# Mutating a minibinder against molybdopterin synthase

The binder covers a patch on the catalytic subunit of molybdopterin synthase, from the Bacteroidota/Chlorobiota group, where helices, strands and loops meet. Tyrosine, methionine, proline and tryptophan side chains offer nonpolar surface, with glutamates and lysines alongside. All structures and binding effects described here are computed, and only experiments could confirm them.

Target sequence: MEPPSDRDWWSALTEEPLDVGAVHAFLADERAGGTCVFVGTSRRWTDGAETDLLTYEAYPDMAEAELARLAVVAAERWDAVKVAVLHRTGAVPPPEASVAVGVACPHRAEAFEAARWLIDTLKESVPIWKTEHADRDA

Starting binder, 90 residues: DKKEKAKKIIDKYLKKIEKLLEEGNIEEIIKTMKSFAEDIKEVGYTVVENFINNALKDLAVVKSEEEKKKEIEYFIKFLASKRDGKGISV

Modelled complex:
Amino acid sequence: MEPPSDRDWWSALTEEPLDVGAVHAFLADERAGGTCVFVGTSRRWTDGAETDLLTYEAYPDMAEAELARLAVVAAERWDAVKVAVLHRTGAVPPPEASVAVGVACPHRAEAFEAARWLIDTLKESVPIWKTEHADRDA
Amino acid sequence: DKKEKAKKIIDKYLKKIEKLLEEGNIEEIIKTMKSFAEDIKEVGYTVVENFINNALKDLAVVKSEEEKKKEIEYFIKFLASKRDGKGISV
């Protein structure tokens, strides 16, 4: 996957492993003094239960549109210099990333606020869902 | 709160829609989804209301019955995750 060259926000839904280094590079900008990147990863154990694999499915087109909408809203609301919102679909084995969110702002407070809002809102509104798999069930 | 009230509504409508899908009755599913959106609107769960309305718009596009069935299956899966409190993970 490649970041856009013609705009300051990047949204993507992809089956490929997320390239967090590319996300960070996209967010670099001389107008920004604060950049916040959140990476959600697949964990082996949740509340004592073992997870061998997470699989993500998405409602086609609607999930991509909602990711893009959230990126634009965050950029506008926090006057962000650059925004990235990427989610992986398909199999995401531990410890691979399932989601990456990044915001670059003039100052750190807005970057933290926008990134937090993005991940909390994405979790609520984007029609993506997960299934946890354990080897004893597979 | 509105999320807890919505979970009961979601459970009720998903049971109806699952049965109608087994029968292949897509027209009745669409009618049921419209009622579903109205009931969710009454409790004020805007995220779920918007999702249902967007799914209805998507189903209104000319497409095969197999494509509509697949979209209804995704509709069920997402709303089941909301009912169960297991939405998108980070």

The binder meets this patch mainly through helices 3 and 4 and its C-terminal loop. Each variant is compared with the parent sequence, meaning the best design up to that point.

## Val47Tyr

The sequence containing Val47Tyr is predicted to bind the target much more loosely. In the parent, this helix 3 valine rests against target Glu124 and Ser125. With tyrosine, the binder cannot be placed reliably, so its new contacts are unknown. The large ring probably does not fit a space suited to valine.

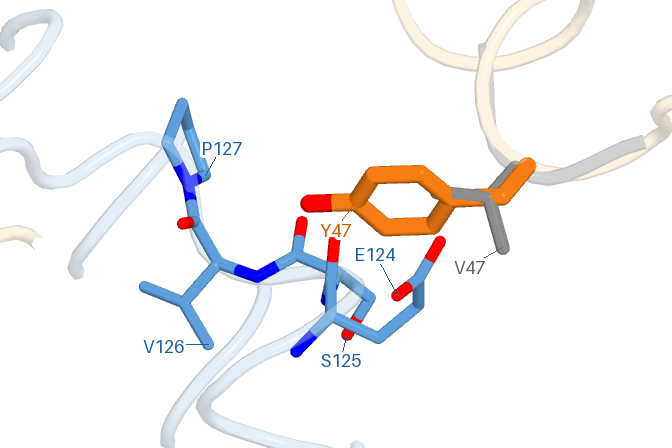
Val47Tyr laid onto the parent's pose, with the old side chain gray, the new one orange and target Glu124, Ser125, Val126 and Pro127 blue. Only one of the repeated predictions is pictured each time, with dashes for its possible hydrogen bonds; the text follows the consensus of the predictions, so the two can differ.

## Lys77Leu

Lys77Leu seems to diminish predicted affinity. On binder helix 4, lysine does two jobs: it lies against target Trp129 and forms a salt bridge with target Glu57. Leucine keeps only the nonpolar contact. Binder Val90 gains a contact with target Val99, but this apparently cannot replace the charge pair.

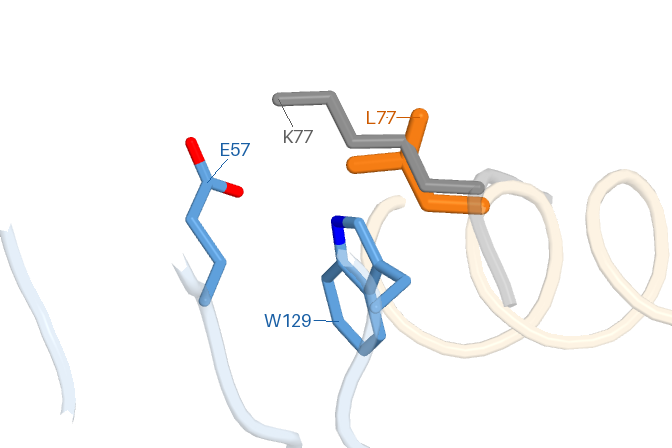
Lys77Leu beside target Glu57 and Trp129.

## Asn54Glu

I'd call Asn54Glu roughly neutral for predicted binding. Both side chains reach from helix 3 to target Met62, and the added negative charge finds no salt-bridge partner. The parent sequence keeps asparagine.

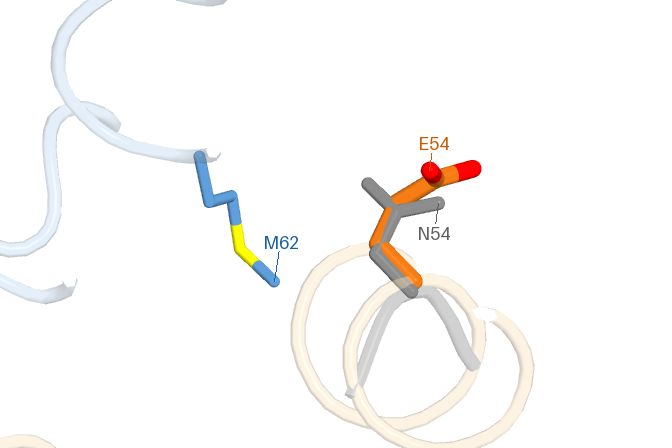
Asn54Glu beside target Met62.

## Phe75Ile

With Phe75Ile, the binder is expected to hold the target about as tightly as before. This helix 4 phenylalanine only grazes target Tyr59, whereas isoleucine settles against it. Binder Glu71 also meets that ring, and binder Tyr74 reaches target Glu57.

In exchange, binder Ala55, Phe78 and Ser89 lose their respective contacts with target Tyr59, Val126 and Lys130, and binder Asp58 approaches the like-charged target Asp61. Gains and losses may cancel, and the mutation is not kept.

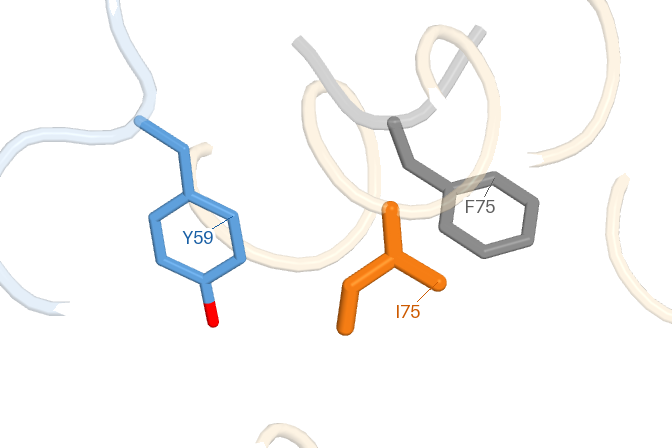
Phe75Ile beside target Tyr59.

## Asn54Thr

Asn54Thr appears to lower computed affinity. Threonine touches target Met62 just as asparagine does, so the contacts do not explain the drop. One possibility is that its branch next to the backbone sits poorly in helix 3.

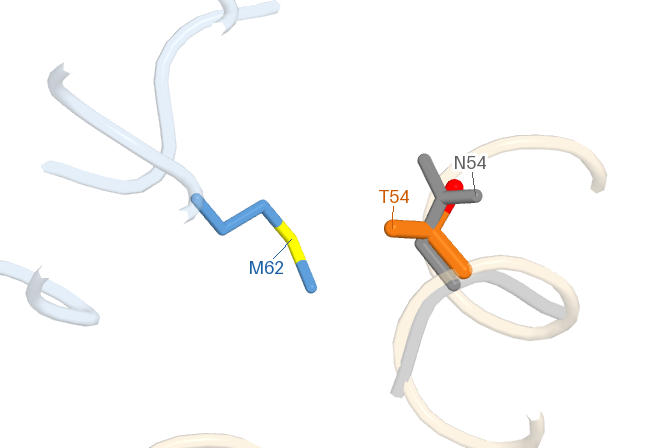
Asn54Thr with target Met62.

## Lys77Glu

I'd call Lys77Glu a loser for predicted binding. Glutamate stays against target Trp129 and adds a hydrogen bond to it, but the salt bridge to target Glu57 gives way to two neighbouring negative charges. That exchange likely costs more than the hydrogen bond returns.

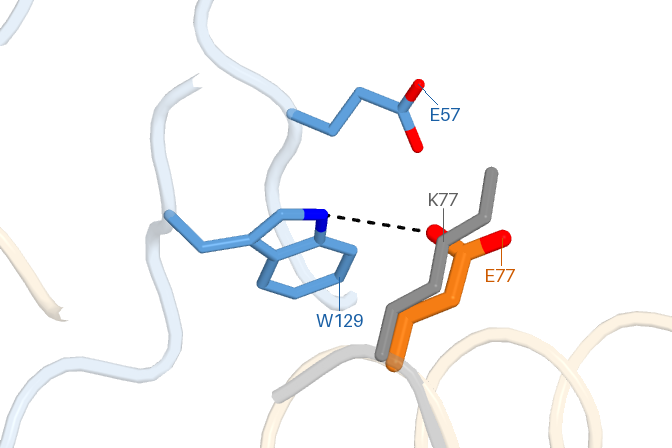
Lys77Glu with target Glu57 and Trp129.

## Lys77Ser

The Lys77Ser variant is modelled as binding far more loosely. Serine still touches target Trp129, but it loses the salt bridge to target Glu57 and has little surface to offer the ring. Target Tyr59 also trades its hydrogen bond with binder Asp58 for one with binder Glu71, which now lies against it. Both the small side chain and this rearrangement may deepen the loss.

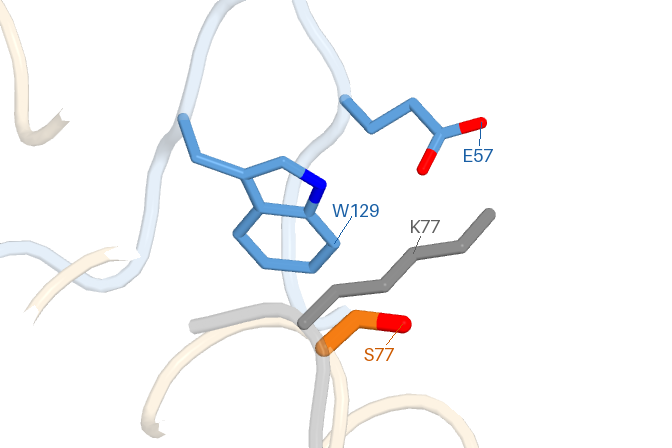
Lys77Ser near target Glu57 and Trp129.

## Asn54Gln

Asn54Gln seems to cut predicted affinity sharply. The amide side chain grows by one methylene and still meets target Met62. The differences lie around target Tyr59, which loses its contact with binder Ala55 and its hydrogen bond to binder Asp58, while binder Glu71 takes up both kinds of interaction. The cost may therefore arise away from the mutated residue.

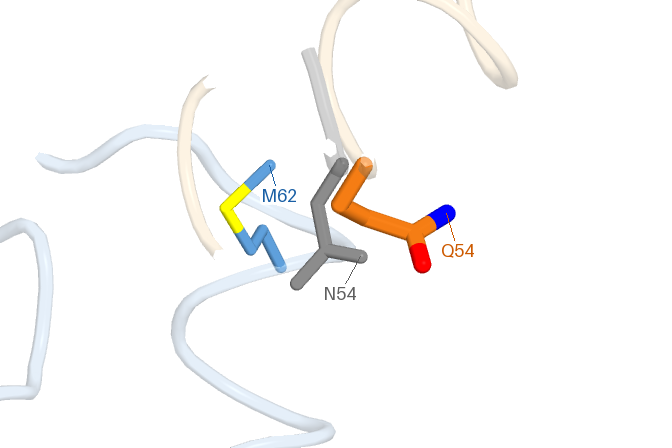
Asn54Gln near target Met62.

## Lys77Gln

I'd count Lys77Gln as a loss for computed binding. Glutamine lies against target Trp129 and hydrogen-bonds to it, and binder Lys82 adds packing against target Glu124. Yet glutamine, like leucine, glutamate and serine, gives up the salt bridge to target Glu57. That shared loss suggests the positive charge matters here.

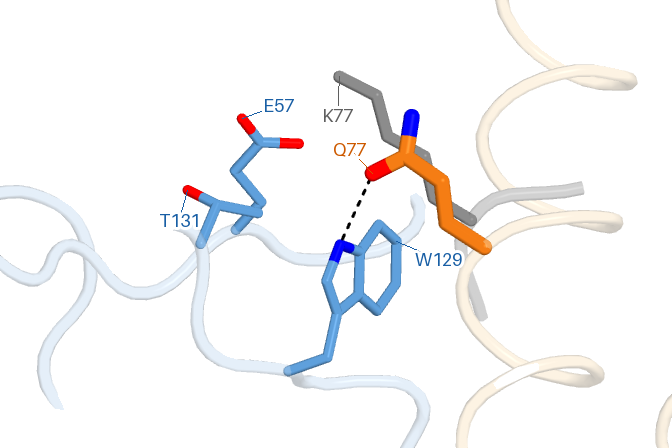
Lys77Gln with target Glu57, Trp129 and Thr131.

## Asn54Lys

The sequence containing Asn54Lys is expected to bind much more weakly. Lysine preserves the contact with target Met62, but binder Glu71 again moves against target Tyr59 and replaces binder Asp58 as its hydrogen-bond partner. The same switch accompanies the large losses of Lys77Ser and Asn54Gln, so it may mark a poorer arrangement, though it need not be the cause.

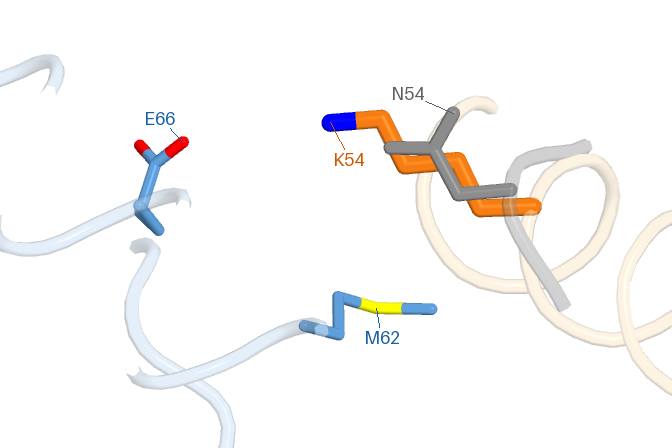
Asn54Lys with target Met62 and Glu66.

## Phe75Leu

Phe75Leu appears to reduce modelled affinity greatly. Leucine, like phenylalanine, only brushes target Tyr59. The surrounding shifts at binder Ala55, Asp58, Glu71 and Tyr74 match those seen with isoleucine. This time, however, target Glu124 loses both its salt bridge to binder Lys3 and its hydrogen bond to binder Tyr45. Those losses, with no closer fit at position 75, may explain why two isomers fare so differently.

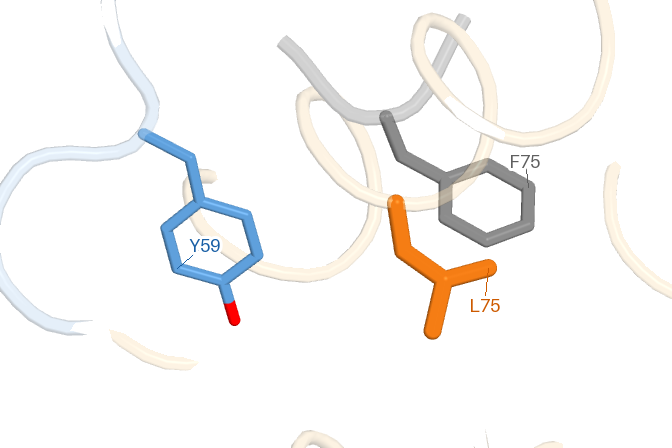
Phe75Leu near target Tyr59.

## Tyr74Ile

I'd call Tyr74Ile a heavy loser for predicted binding. The helix 4 tyrosine spans target Tyr59, Pro60 and Trp129, and the variant yields no dependable bound arrangement. Isoleucine is hydrophobic, but probably too short to cover what a broad, flat ring can.

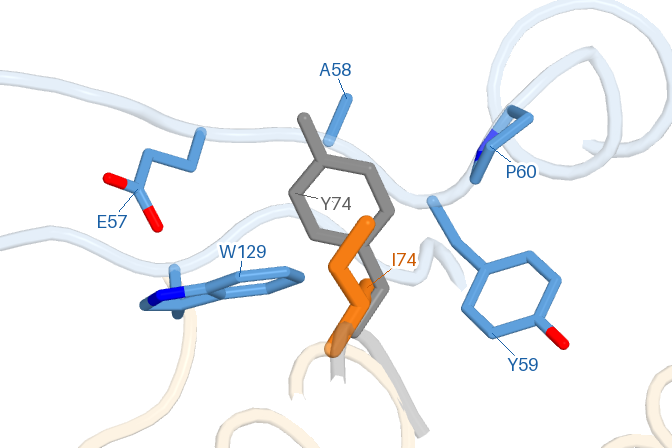
Tyr74Ile with target Glu57, Ala58, Tyr59, Pro60 and Trp129.

## Phe51Trp

With Phe51Trp, binding is predicted to be far looser. The helix 3 phenylalanine nestles among target Tyr59, Met62 and Pro127. The variant's position on the target is too uncertain to assign contacts. Tryptophan is still aromatic, so its larger double ring is the likely difficulty.

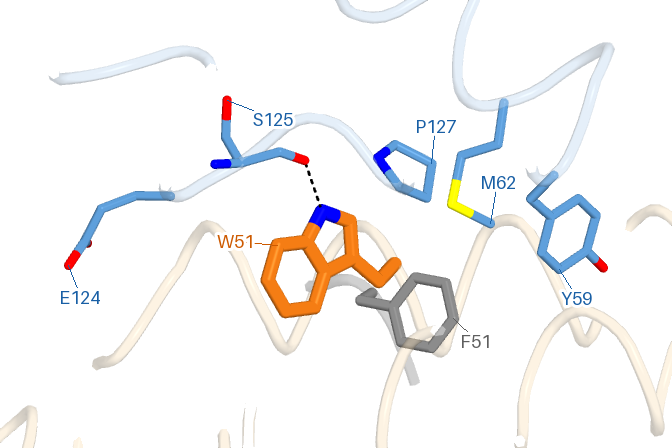
Phe51Trp with target Tyr59, Met62, Glu124, Ser125 and Pro127.

## Tyr74Asp

Tyr74Asp seems to diminish computed affinity severely. No trustworthy complex emerges once the ring that meets target Tyr59, Pro60 and Trp129 is gone. Aspartate would put a small, charged group on largely nonpolar surface. Taken with isoleucine, this points to a need for the ring's size and shape.

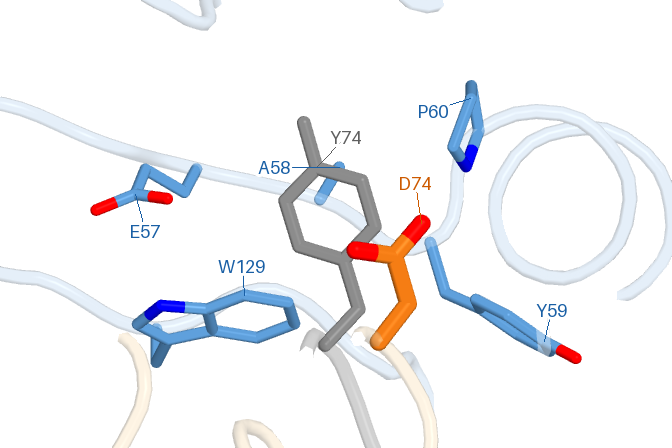
Tyr74Asp with target Glu57, Ala58, Tyr59, Pro60 and Trp129.

## Glu71Asp

I'd call Glu71Asp a big winner for predicted binding. On helix 4, glutamate scarcely meets target Tyr59, whereas aspartate, one methylene shorter, sits against it. The gain comes even though binder Tyr45 loses its hydrogen bond to target Glu124, binder Ala55 leaves Tyr59, and binder Asp58 nears target Asp61.

The shorter side chain may support Tyr59 without competing for its hydrogen bond to Asp58. This variant replaces the starting design as the parent sequence.

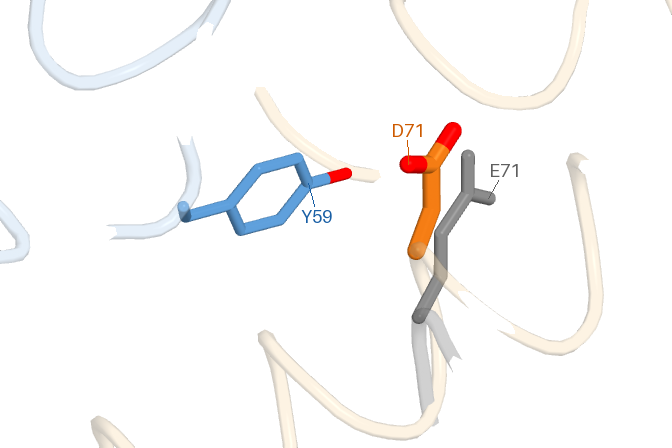
Glu71Asp beside target Tyr59.

## Asn54Glu

Added to the parent carrying Asp71, Asn54Glu is predicted to tighten binding. Glutamate lies against target Met62 as asparagine does, so the contacts offer no explanation. The same mutation is about neutral in the starting design, which suggests that its value depends on Asp71. It is carried forward into the parent sequence.

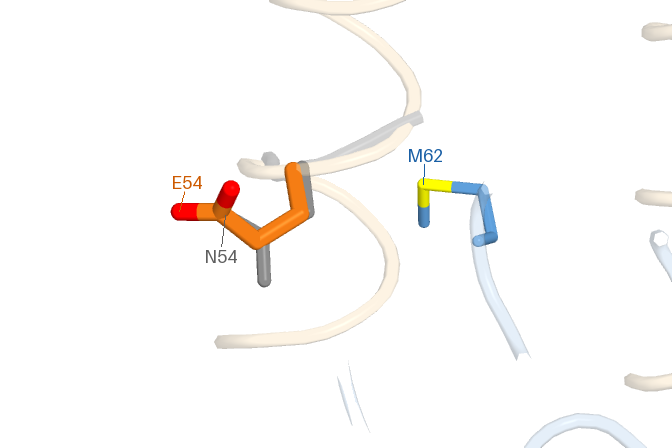
Asn54Glu with target Met62.

## Gly87Ile

Gly87Ile seems to weaken predicted affinity. In the binder's C-terminal loop, glycine skims target Ile128, Trp129 and Lys130, and isoleucine makes only glancing contact with target Lys123 and Lys130. The neighbours change more: binder Lys86 loses its backbone hydrogen bond with Lys130, binder Ser89 loses its hydrogen bond to the same residue, and binder Ile88 leaves target Leu122. Glycine probably permits a loop shape that isoleucine resists, and it is retained.

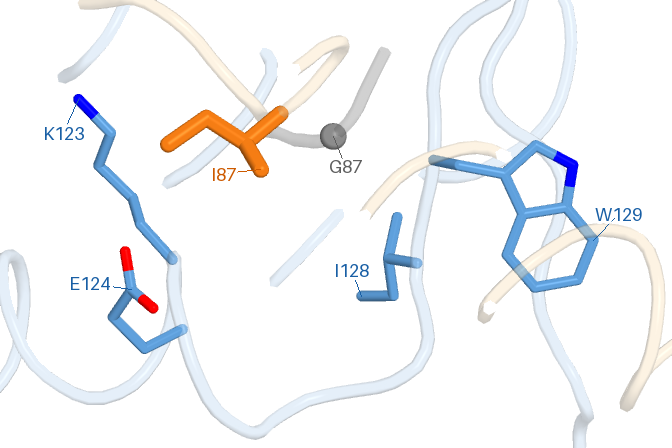
Gly87Ile with target Lys123, Glu124, Ile128 and Trp129.

## The resulting design

The best design is Asn54Glu + Glu71Asp. It is predicted to bind far better than the starting binder, and its interface is modelled with confidence.

Final sequence: DKKEKAKKIIDKYLKKIEKLLEEGNIEEIIKTMKSFAEDIKEVGYTVVENFINEALKDLAVVKSEEEKKKDIEYFIKFLASKRDGKGISV

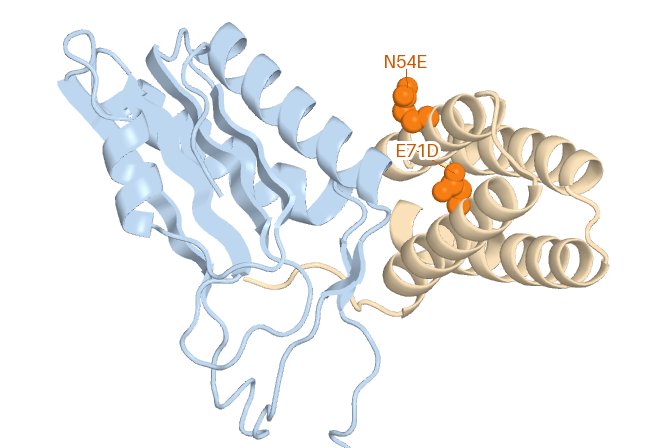
The final complex, with the target pale blue, the binder pale orange and the changed side chains, Glu54 and Asp71, as orange spheres.

## What this target wants from a binder

The predictions favor an aromatic centre of the right size: binder Phe51 among target Tyr59, Met62 and Pro127, and binder Tyr74 across target Tyr59, Pro60 and Trp129. Beside these, they favor a compact valine at binder position 47 and a lysine at 77, which both covers target Trp129 and pairs with target Glu57.

Around target Tyr59, the preferred arrangement has binder Asp71 against the ring and binder Asp58 supplying the hydrogen bond. With Asp71 present, glutamate is favored over asparagine at binder position 54. Glycine at 87 appears to let the loop keep its hydrogen bonds to target Lys130. Binder Phe78, Ile88 and Val90 add nonpolar contacts, and binder Lys3 and Lys82 pair with target Glu124, although no variant tests these positions directly.

The predictions argue against bulkier rings at binder positions 47 and 51, removing the ring at 74 or the positive charge at 77, leucine at 75, isoleucine at 87, and threonine, glutamine or lysine at 54.